# Minibinder mutations against a bacterial CopG family transcriptional regulator

Target, a bacterial CopG family transcriptional regulator: MENKKKNKKVTVRFPKRLKIEMQASLIKSGYGLRGKSRWLKDAISTFLLQPDFVDYVEQGIDINLAELSEIEAFYLDQETIQNVKNAFFSIRVKYPLFEGVQSAIIRAAVIYHIMLK

Starting binder: SSKYEEVLREATYAAKKGDAKKLEELLEVIIEMSKTPEGRKAAKNFIEILQEFYDLDEDFIDEVLKGLDKETAEEYLKKNKDRILRELIEDINQ

Folding the sequences together gives this model.
Amino acid sequence: MENKKKNKKVTVRFPKRLKIEMQASLIKSGYGLRGKSRWLKDAISTFLLQPDFVDYVEQGIDINLAELSEIEAFYLDQETIQNVKNAFFSIRVKYPLFEGVQSAIIRAAVIYHIMLK
Amino acid sequence: SSKYEEVLREATYAAKKGDAKKLEELLEVIIEMSKTPEGRKAAKNFIEILQEFYDLDEDFIDEVLKGLDKETAEEYLKKNKDRILRELIEDINQ
């Protein structure tokens, strides 16, 4: 039933260091570790408003994917999922050979939120 | 290469428009390209583009992507072409 208006589970791989930094940011920002999905929603919303997000996604991908040892699950609402899907077009037009676009957007949003905020 | 990038860019535009006929034509091109390792990478990206724009069955997509990692990717895509197109067309028409 694709039209259910429920949060969807999204699984993303991270480098260990980025996962540690994300956890620290959750605590410092007052979300707590249980607020992980809400924190990510805010991170994605802020990130996709940046006019240069397409290039940042390309630049923010870790060169060594073998370092993506950590797995995190997030529960995102349909609005957030749709915003990420709208960004797919912009990224694919500029970088058509880009693999793993959804995960790359989420990782870039996390990095942006931690390091540039 | 630029030929792979152009095909995938055309696929991106076609997927956004829901142009099933163009996507079928591009799948035929992708099948021919999948004879080489670089072409197999382009085929994987083509399948990801379809998944990005359409709500295709996740288990089926995982199976297709695994099949594309092998030297038999061209034969695999030929064998599964009609199933891929059926899933795509049903989703576009909904």
């Amino acid at each position: 039933m694709e039209n259910k208006k429920k949060n969807k589970k999204v699984t993303v791989r991270f480098p260990k260091r980025l996962k540690i930094e994300m956890q620290a940011s959750l605590i410092k920002s007052g979300y707590g570790l249980r607020g992980k999905s809400r924190w990510l929603k805010d991170a994605i919303s802020t990130f996709l408003l940046q006019p240069d997000f397409v290039d940042y996604v390309e630049q923010g991908i870790d060169i060594n994917l073998a370092e993506l040892s950590e797995i995190e699950a997030f529960y995102l609402d349909q609005e957030t999922i749709q915003n990420v899907k709208n960004a797919f077009f912009s990224i694919r037009v500029k970088y058509p050979l880009f693999e793993g676009v959804q995960s790359a957007i989420i990782r870039a949003a996390v990095i942006y939120h931690i390091m540039l905020k | 290469s630029s030929k792979y990038e152009e095909v995938l860019r055309e696929a991106t535009y076609a997927a956004k428009k829901g142009d099933a006929k163009k996507l079928e034509e591009l799948l035929e091109v992708i099948i021919e390209m999948s004879k080489t390792p670089e072409g197999r990478k382009a085929a994987k990206n083509f399948i990801e583009i379809l998944q990005e724009f359409y709500d295709l069955d996740e288990d089926f997509i995982d199976e297709v992507l695994k099949g594309l990692d092998k030297e038999t990717a061209e034969e695999y895509l030929k064998k599964n072409k009609d199933r891929i197109l059926r899933e795509l067309i049903e989703d576009i028409n909904q």

All structures and outcomes here are computed predictions, untested by experiment.

## E5V + L8D

In the E5V + L8D mutant, predicted recognition of the target is poorer. Binder E5 and L8, in helix 1, originally rest against target P96 and L97, and the mutant cannot be placed reliably. Aspartate probably suits this nonpolar loop poorly, though either mutation could be responsible.

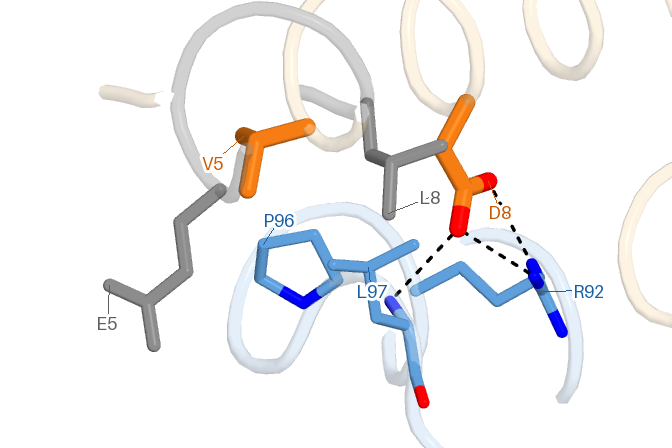
L8D and E5V near target R92, P96 and L97, with old side chains gray, new ones orange and target residues blue. Each close-up shows one of several predicted models, with close polar atoms joined by dashes; the description keeps to bonds found in a majority of the models.

## Y13R + E48K

The modelled interface of Y13R + E48K is far worse than that of the running best, with no dependable pose. Binder Y13 lies against target F89 and V93, and binder E48 forms a salt bridge with target R92. The mutations put charge by a hydrophobic patch and lysine by an arginine, both plausibly costly.

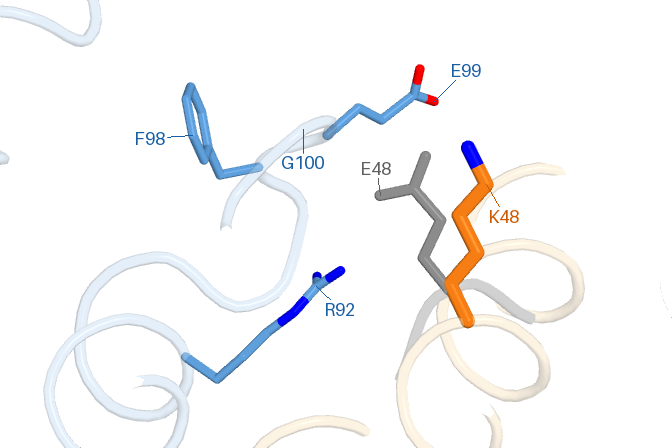
E48K with target R92 and E99.

## E48K + E52A

The predicted effect of E48K + E52A on binding is detrimental, and the pose becomes uncertain. Both helix 3 glutamates pair with target R92, and E52 also touches target F88. Neither replacement can balance the arginine's charge, a likely cause.

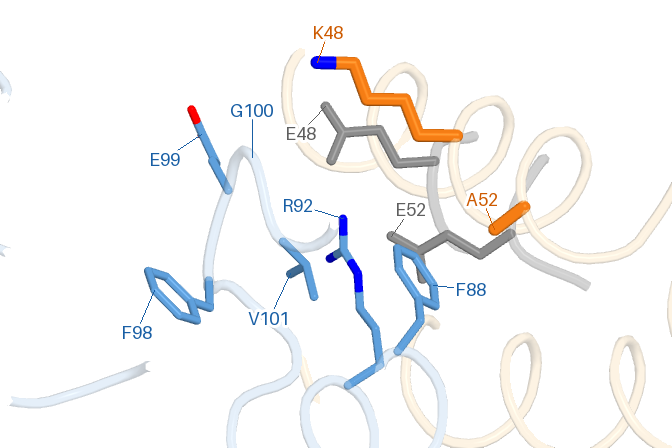
E52A and E48K with target F88, R92 and E99.

## K44R + Q51W

With K44R + Q51W, predicted recognition is better. Binder K44 has no lasting target contact, whereas R44 forms a salt bridge with target E99, perhaps through its longer reach. Position 51, also in helix 3, makes no stable contact before or after, so its share is unclear. Both mutations enter the running best.

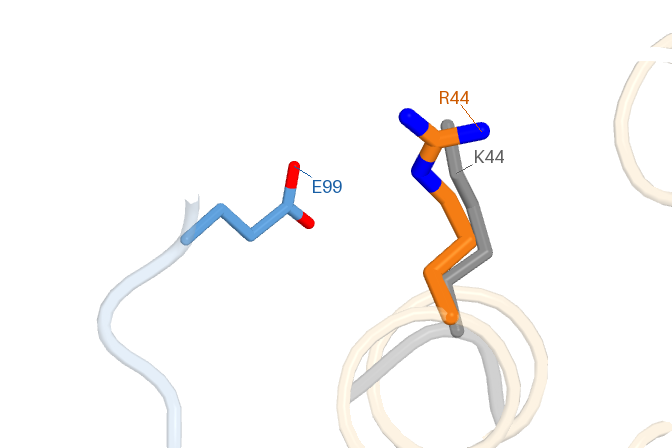
K44R with target E99.

## Y13E + E58Q

Y13E + E58Q gives a far worse predicted interface than the running best and no trustworthy pose. Glutamate is probably a poor substitute for the binder's aromatic ring against target F89 and V93. Binder E58, in helix 4, has no regular contact at this stage, but may still contribute.

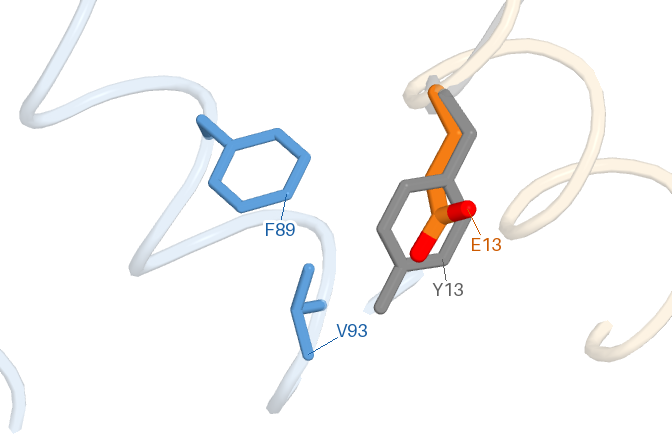
Y13E with target F89 and V93.

## D69R + Y76V

The predicted effect of D69R + Y76V on binding is about neutral. Neither original binder residue holds a target contact. R69 gains a salt bridge to target E99 and V76 gains nothing, while binder F53 loses a backbone hydrogen bond to target K85. These changes may cancel out, and neither mutation is kept.

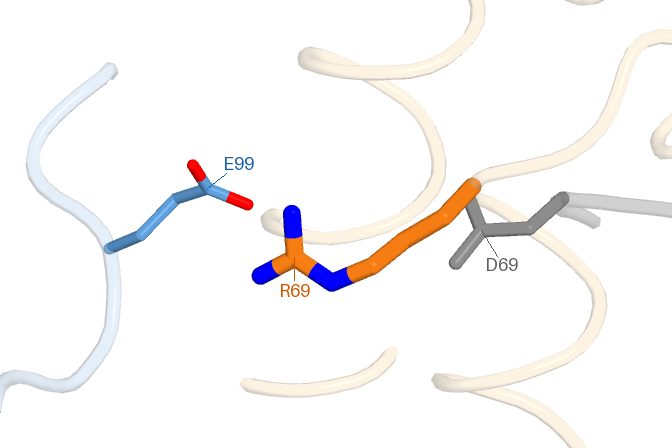
D69R with target E99.

## I49Q + D55K

In the I49Q + D55K mutant, predicted recognition is much poorer and placement is unreliable. Binder I49 leans on target R92, and D55, in a binder loop, pairs with target K8. Glutamine may weaken the packing, while lysine could turn attraction into repulsion.

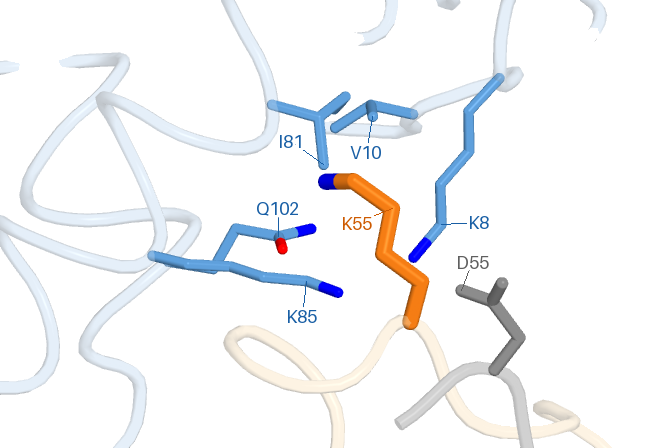
D55K laid onto the earlier design's pose, with target K8, I81 and K85.

## R9F + K41R

The modelled interface of R9F + K41R falls far below that of the running best, with no clear pose. Binder R9 hydrogen-bonds to the backbone of target V93 and touches P96, while binder K41 lies against target E99. Phenylalanine cannot donate that hydrogen bond, which may matter more than the conservative change at 41.

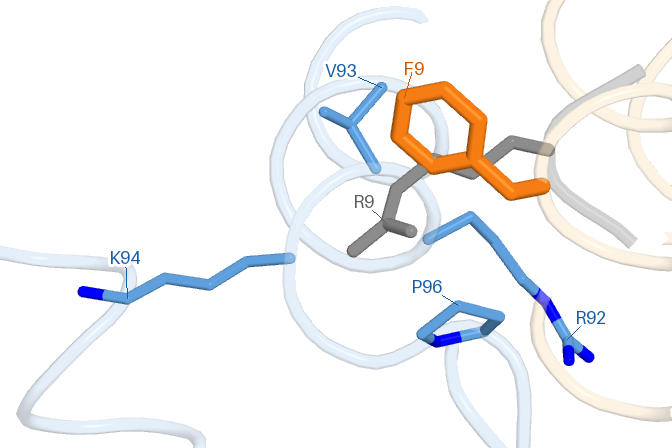
R9F with target V93 and P96.

## K16N + R44N

The predicted effect of K16N + R44N on binding is detrimental. Binder position 16 still touches target F89, but N44 loses the salt bridge to target E99. That loss is the likelier cause, since asparagine is short and uncharged.

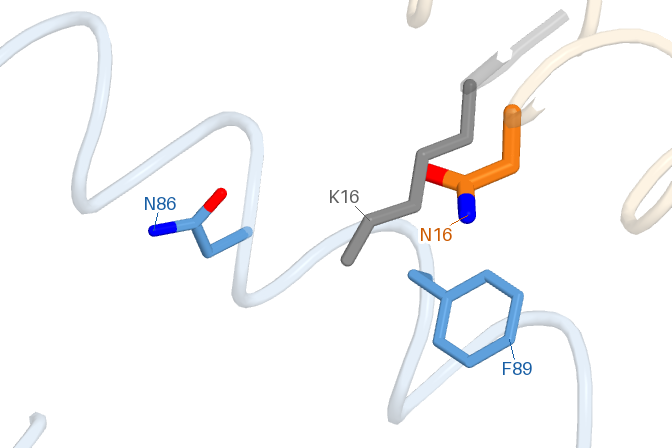
K16N with target N86 and F89.

## N45Y + F53Q

With N45Y + F53Q, predicted recognition is much poorer, and no pose is convincing. Binder N45 hydrogen-bonds to target R92 and touches L97. Binder F53 meets target F88 and F89 and makes a backbone hydrogen bond with K85. Tyrosine may crowd the first site, while glutamine gives up aromatic packing at the second.

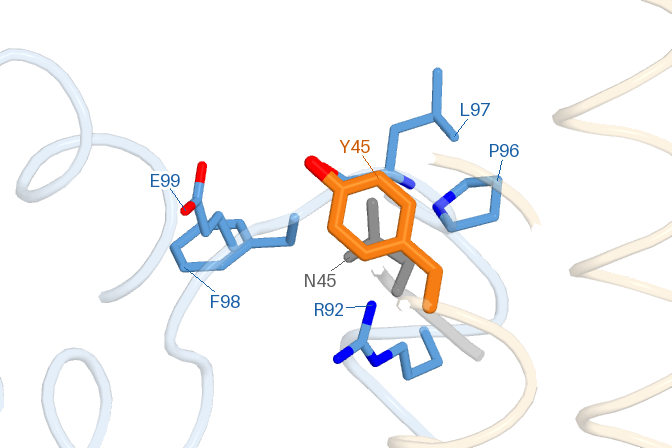
N45Y with target R92, P96 and L97.

## T12I + E52D

T12I + E52D yields a far worse predicted interface than the running best, without a settled pose. Binder T12 sits against target F89 and R92, where isoleucine may be too large. Aspartate keeps the charge of binder E52 but may fall short of target R92 and F88.

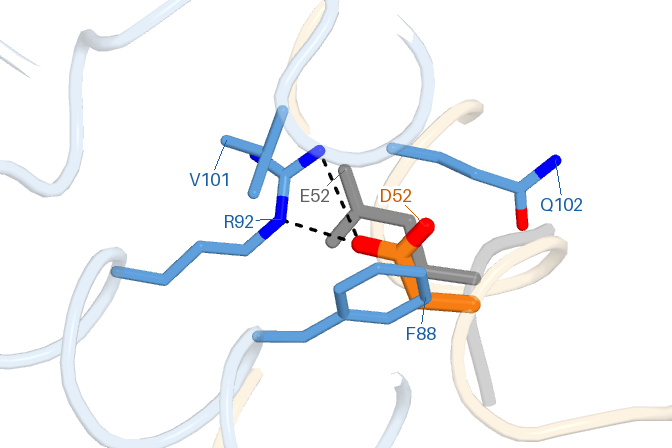
E52D with target F88 and R92.

## K16Y + N45V

The predicted effect of K16Y + N45V on binding is favorable. Binder Y16 keeps the contact with target F89 and adds a hydrogen bond to N86, a sensible use of a ring and a hydroxyl. Binder V45 gives up the hydrogen bond to target R92 and only grazes that residue and the P96–E99 loop. Both mutations join the running best, with their separate contributions unresolved.

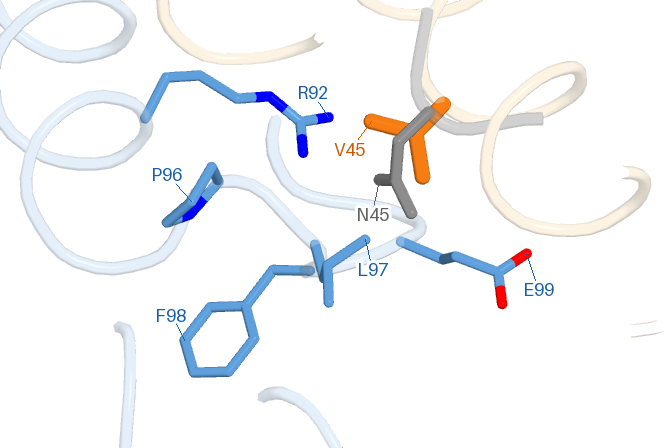
N45V with target R92 and the P96–E99 loop.

## E48Y + E58G

In the E48Y + E58G mutant, predicted recognition is much poorer and the pose is doubtful. Binder E48 pairs with target R92 and hydrogen-bonds to the G100 backbone, despite lying close to the like-charged E99. Binder E58 now hydrogen-bonds to target T11. Losing both carboxylates probably removes useful anchors, and glycine may also loosen helix 4.

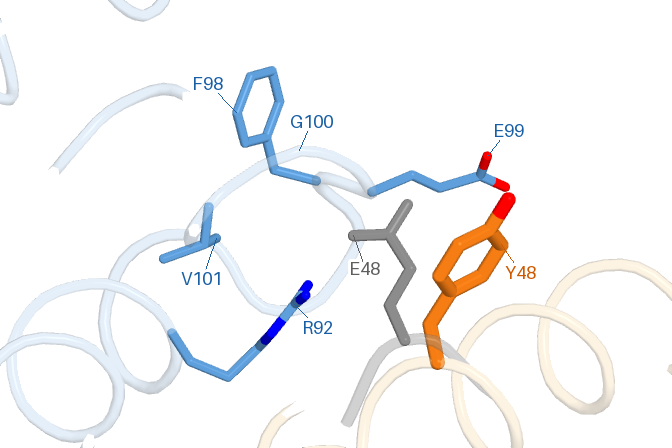
E48Y with target R92, E99 and G100.

## L27M + L88V

The modelled interface of L27M + L88V is better than that of the running best. Neither binder position, in helices 2 and 5, has a persistent target contact before or after. Elsewhere, binder W51 settles against target K8 and V10, and binder E52 gains a backbone hydrogen bond with K8. An indirect shift in binder packing is one possible explanation. Both mutations are carried forward.

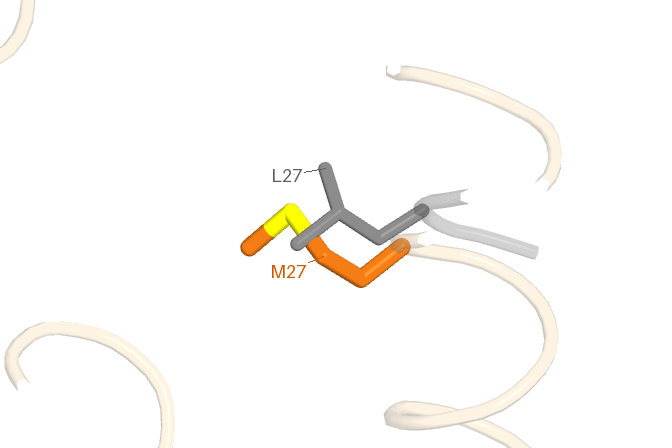
L27M, with no target residue near enough to be drawn.

## E5R + E58S

The predicted effect of E5R + E58S on binding is strongly detrimental. Binder R5 still touches target P96 and L97, but S58 loses the glutamate's packing against target V10 and T11 and its hydrogen bonds to T11. Binder W51 also leaves target K8 and V10, and binder L8 leaves L97. Serine may be too short to hold the target strand.

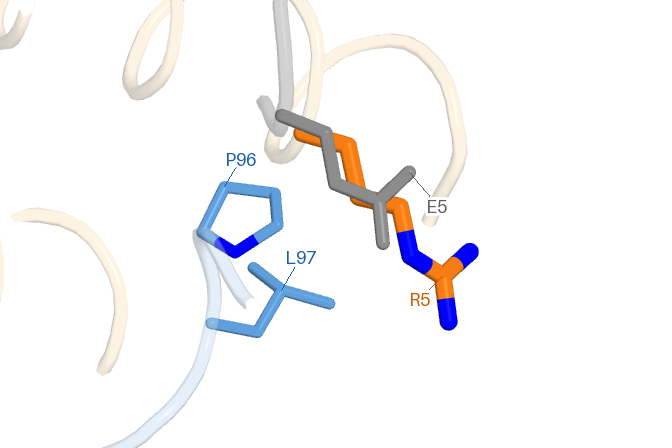
E5R with target P96 and L97.

## T12Y + R44H

With T12Y + R44H, predicted recognition is much poorer, and the binder has no reliable placement. Like isoleucine, tyrosine may overfill the space binder T12 occupies by target F89 and R92. Histidine, shorter and mostly neutral, is unlikely to preserve the salt bridge from binder R44 to target E99.

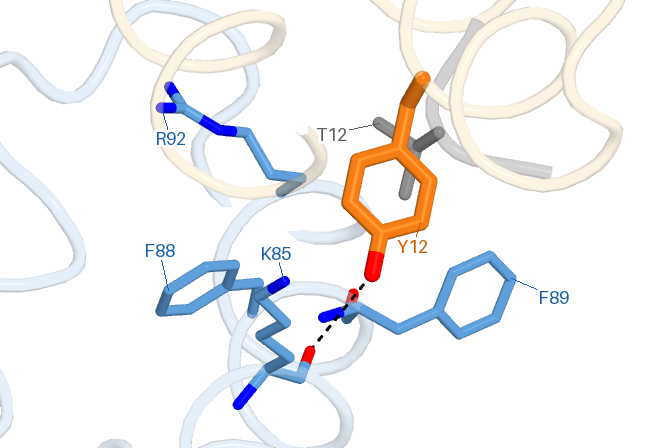
T12Y with target F88, F89 and R92.

## E48K + E52N

E48K + E52N has a far worse predicted interface than the running best and an unresolved pose. As with E48K + E52A, both binder acids that pair with target R92 are gone. Asparagine is polar but offers no charge, which again suggests that R92 needs acidic partners.

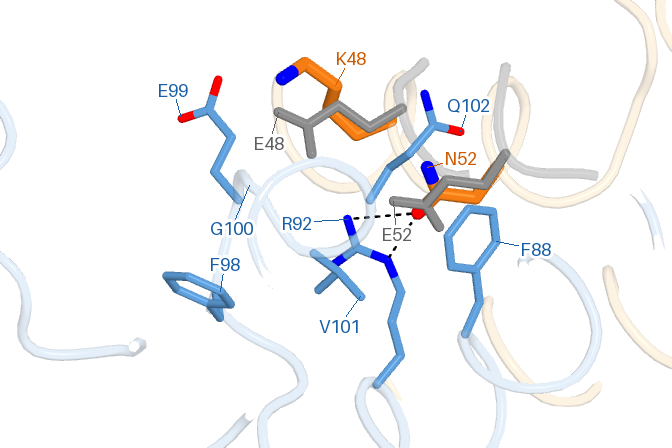
E52N and E48K with target F88, R92 and G100.

## R9K + R44D

The predicted effect of R9K + R44D on binding is strongly detrimental. Binder K9 only brushes target V93 and P96, without arginine's hydrogen bond, so charge alone seems insufficient. Binder D44 loses the salt bridge to target E99, and binder L8 and W51 each lose a contact. New links from binder E48 to the target V101 backbone and from binder D55 to target K8 do not compensate.

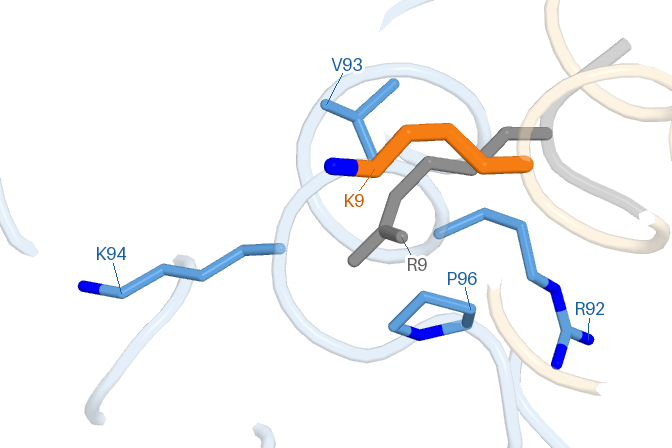
R9K with target V93 and P96.

## V45N + K66E

In the V45N + K66E mutant, predicted recognition is much poorer. Like valine, binder N45 touches target L97, and it regains the hydrogen bond to R92. Yet binder R44 loses target E99, and binder W51 loses target K8. Binder position 66 makes no lasting contact in either form, so the contacts leave open which mutation causes these losses.

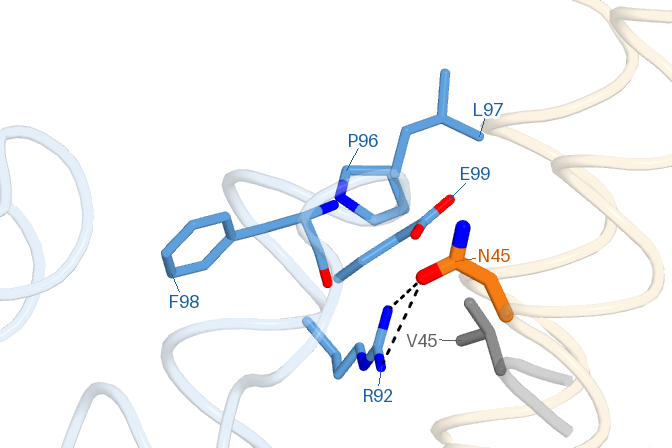
V45N with target R92, L97 and E99.

## Final design

The best design overall carries K16Y + L27M + K44R + N45V + Q51W + L88V. Its predicted binding is far better than that of the starting binder, and its interface is modelled with confidence.

Final binder: SSKYEEVLREATYAAYKGDAKKLEELMEVIIEMSKTPEGRKAARVFIEILWEFYDLDEDFIDEVLKGLDKETAEEYLKKNKDRILREVIEDINQ

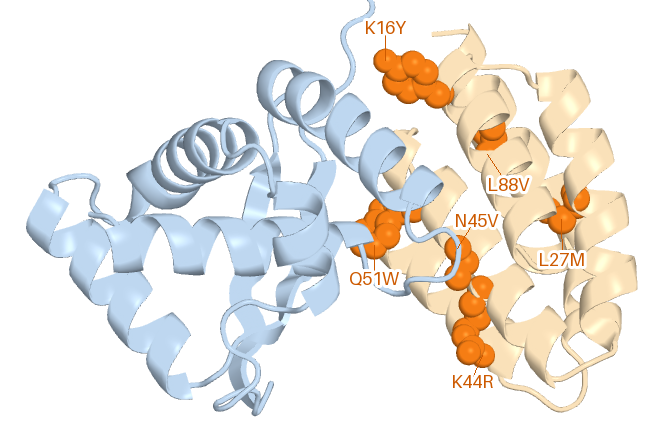
The final complex, with the target pale blue, the binder pale orange and side chains that differ from the start as orange spheres.

## What the target wants from a binder

Every mutant pairs two mutations, so preferences at single positions are inferences. The predictions favor surrounding target R92 with full-length glutamates at binder 48 and 52, a hydrophobic I49 and a small T12. Target F88 and F89 favor aromatic partners: binder F53 meets both, while Y13 and Y16 cover F89, with Y16 also hydrogen-bonding to target N86.

Along the target's V93–E99 stretch, the models favor binder R9 for the V93 backbone, nonpolar L8 and compact V45 by L97, and R44 opposite E99. On the target's K8–T11 strand, they favor the broad ring of binder W51 and the reach and hydrogen bonding of E58.

The predictions argue against removing or reversing the charges facing target R92 and E99, putting charge at binder 8 or 13, enlarging 12, or shortening 52 and 58. An added salt bridge or hydrogen bond need not improve predicted binding when other contacts slip, and positions away from the interface can matter too.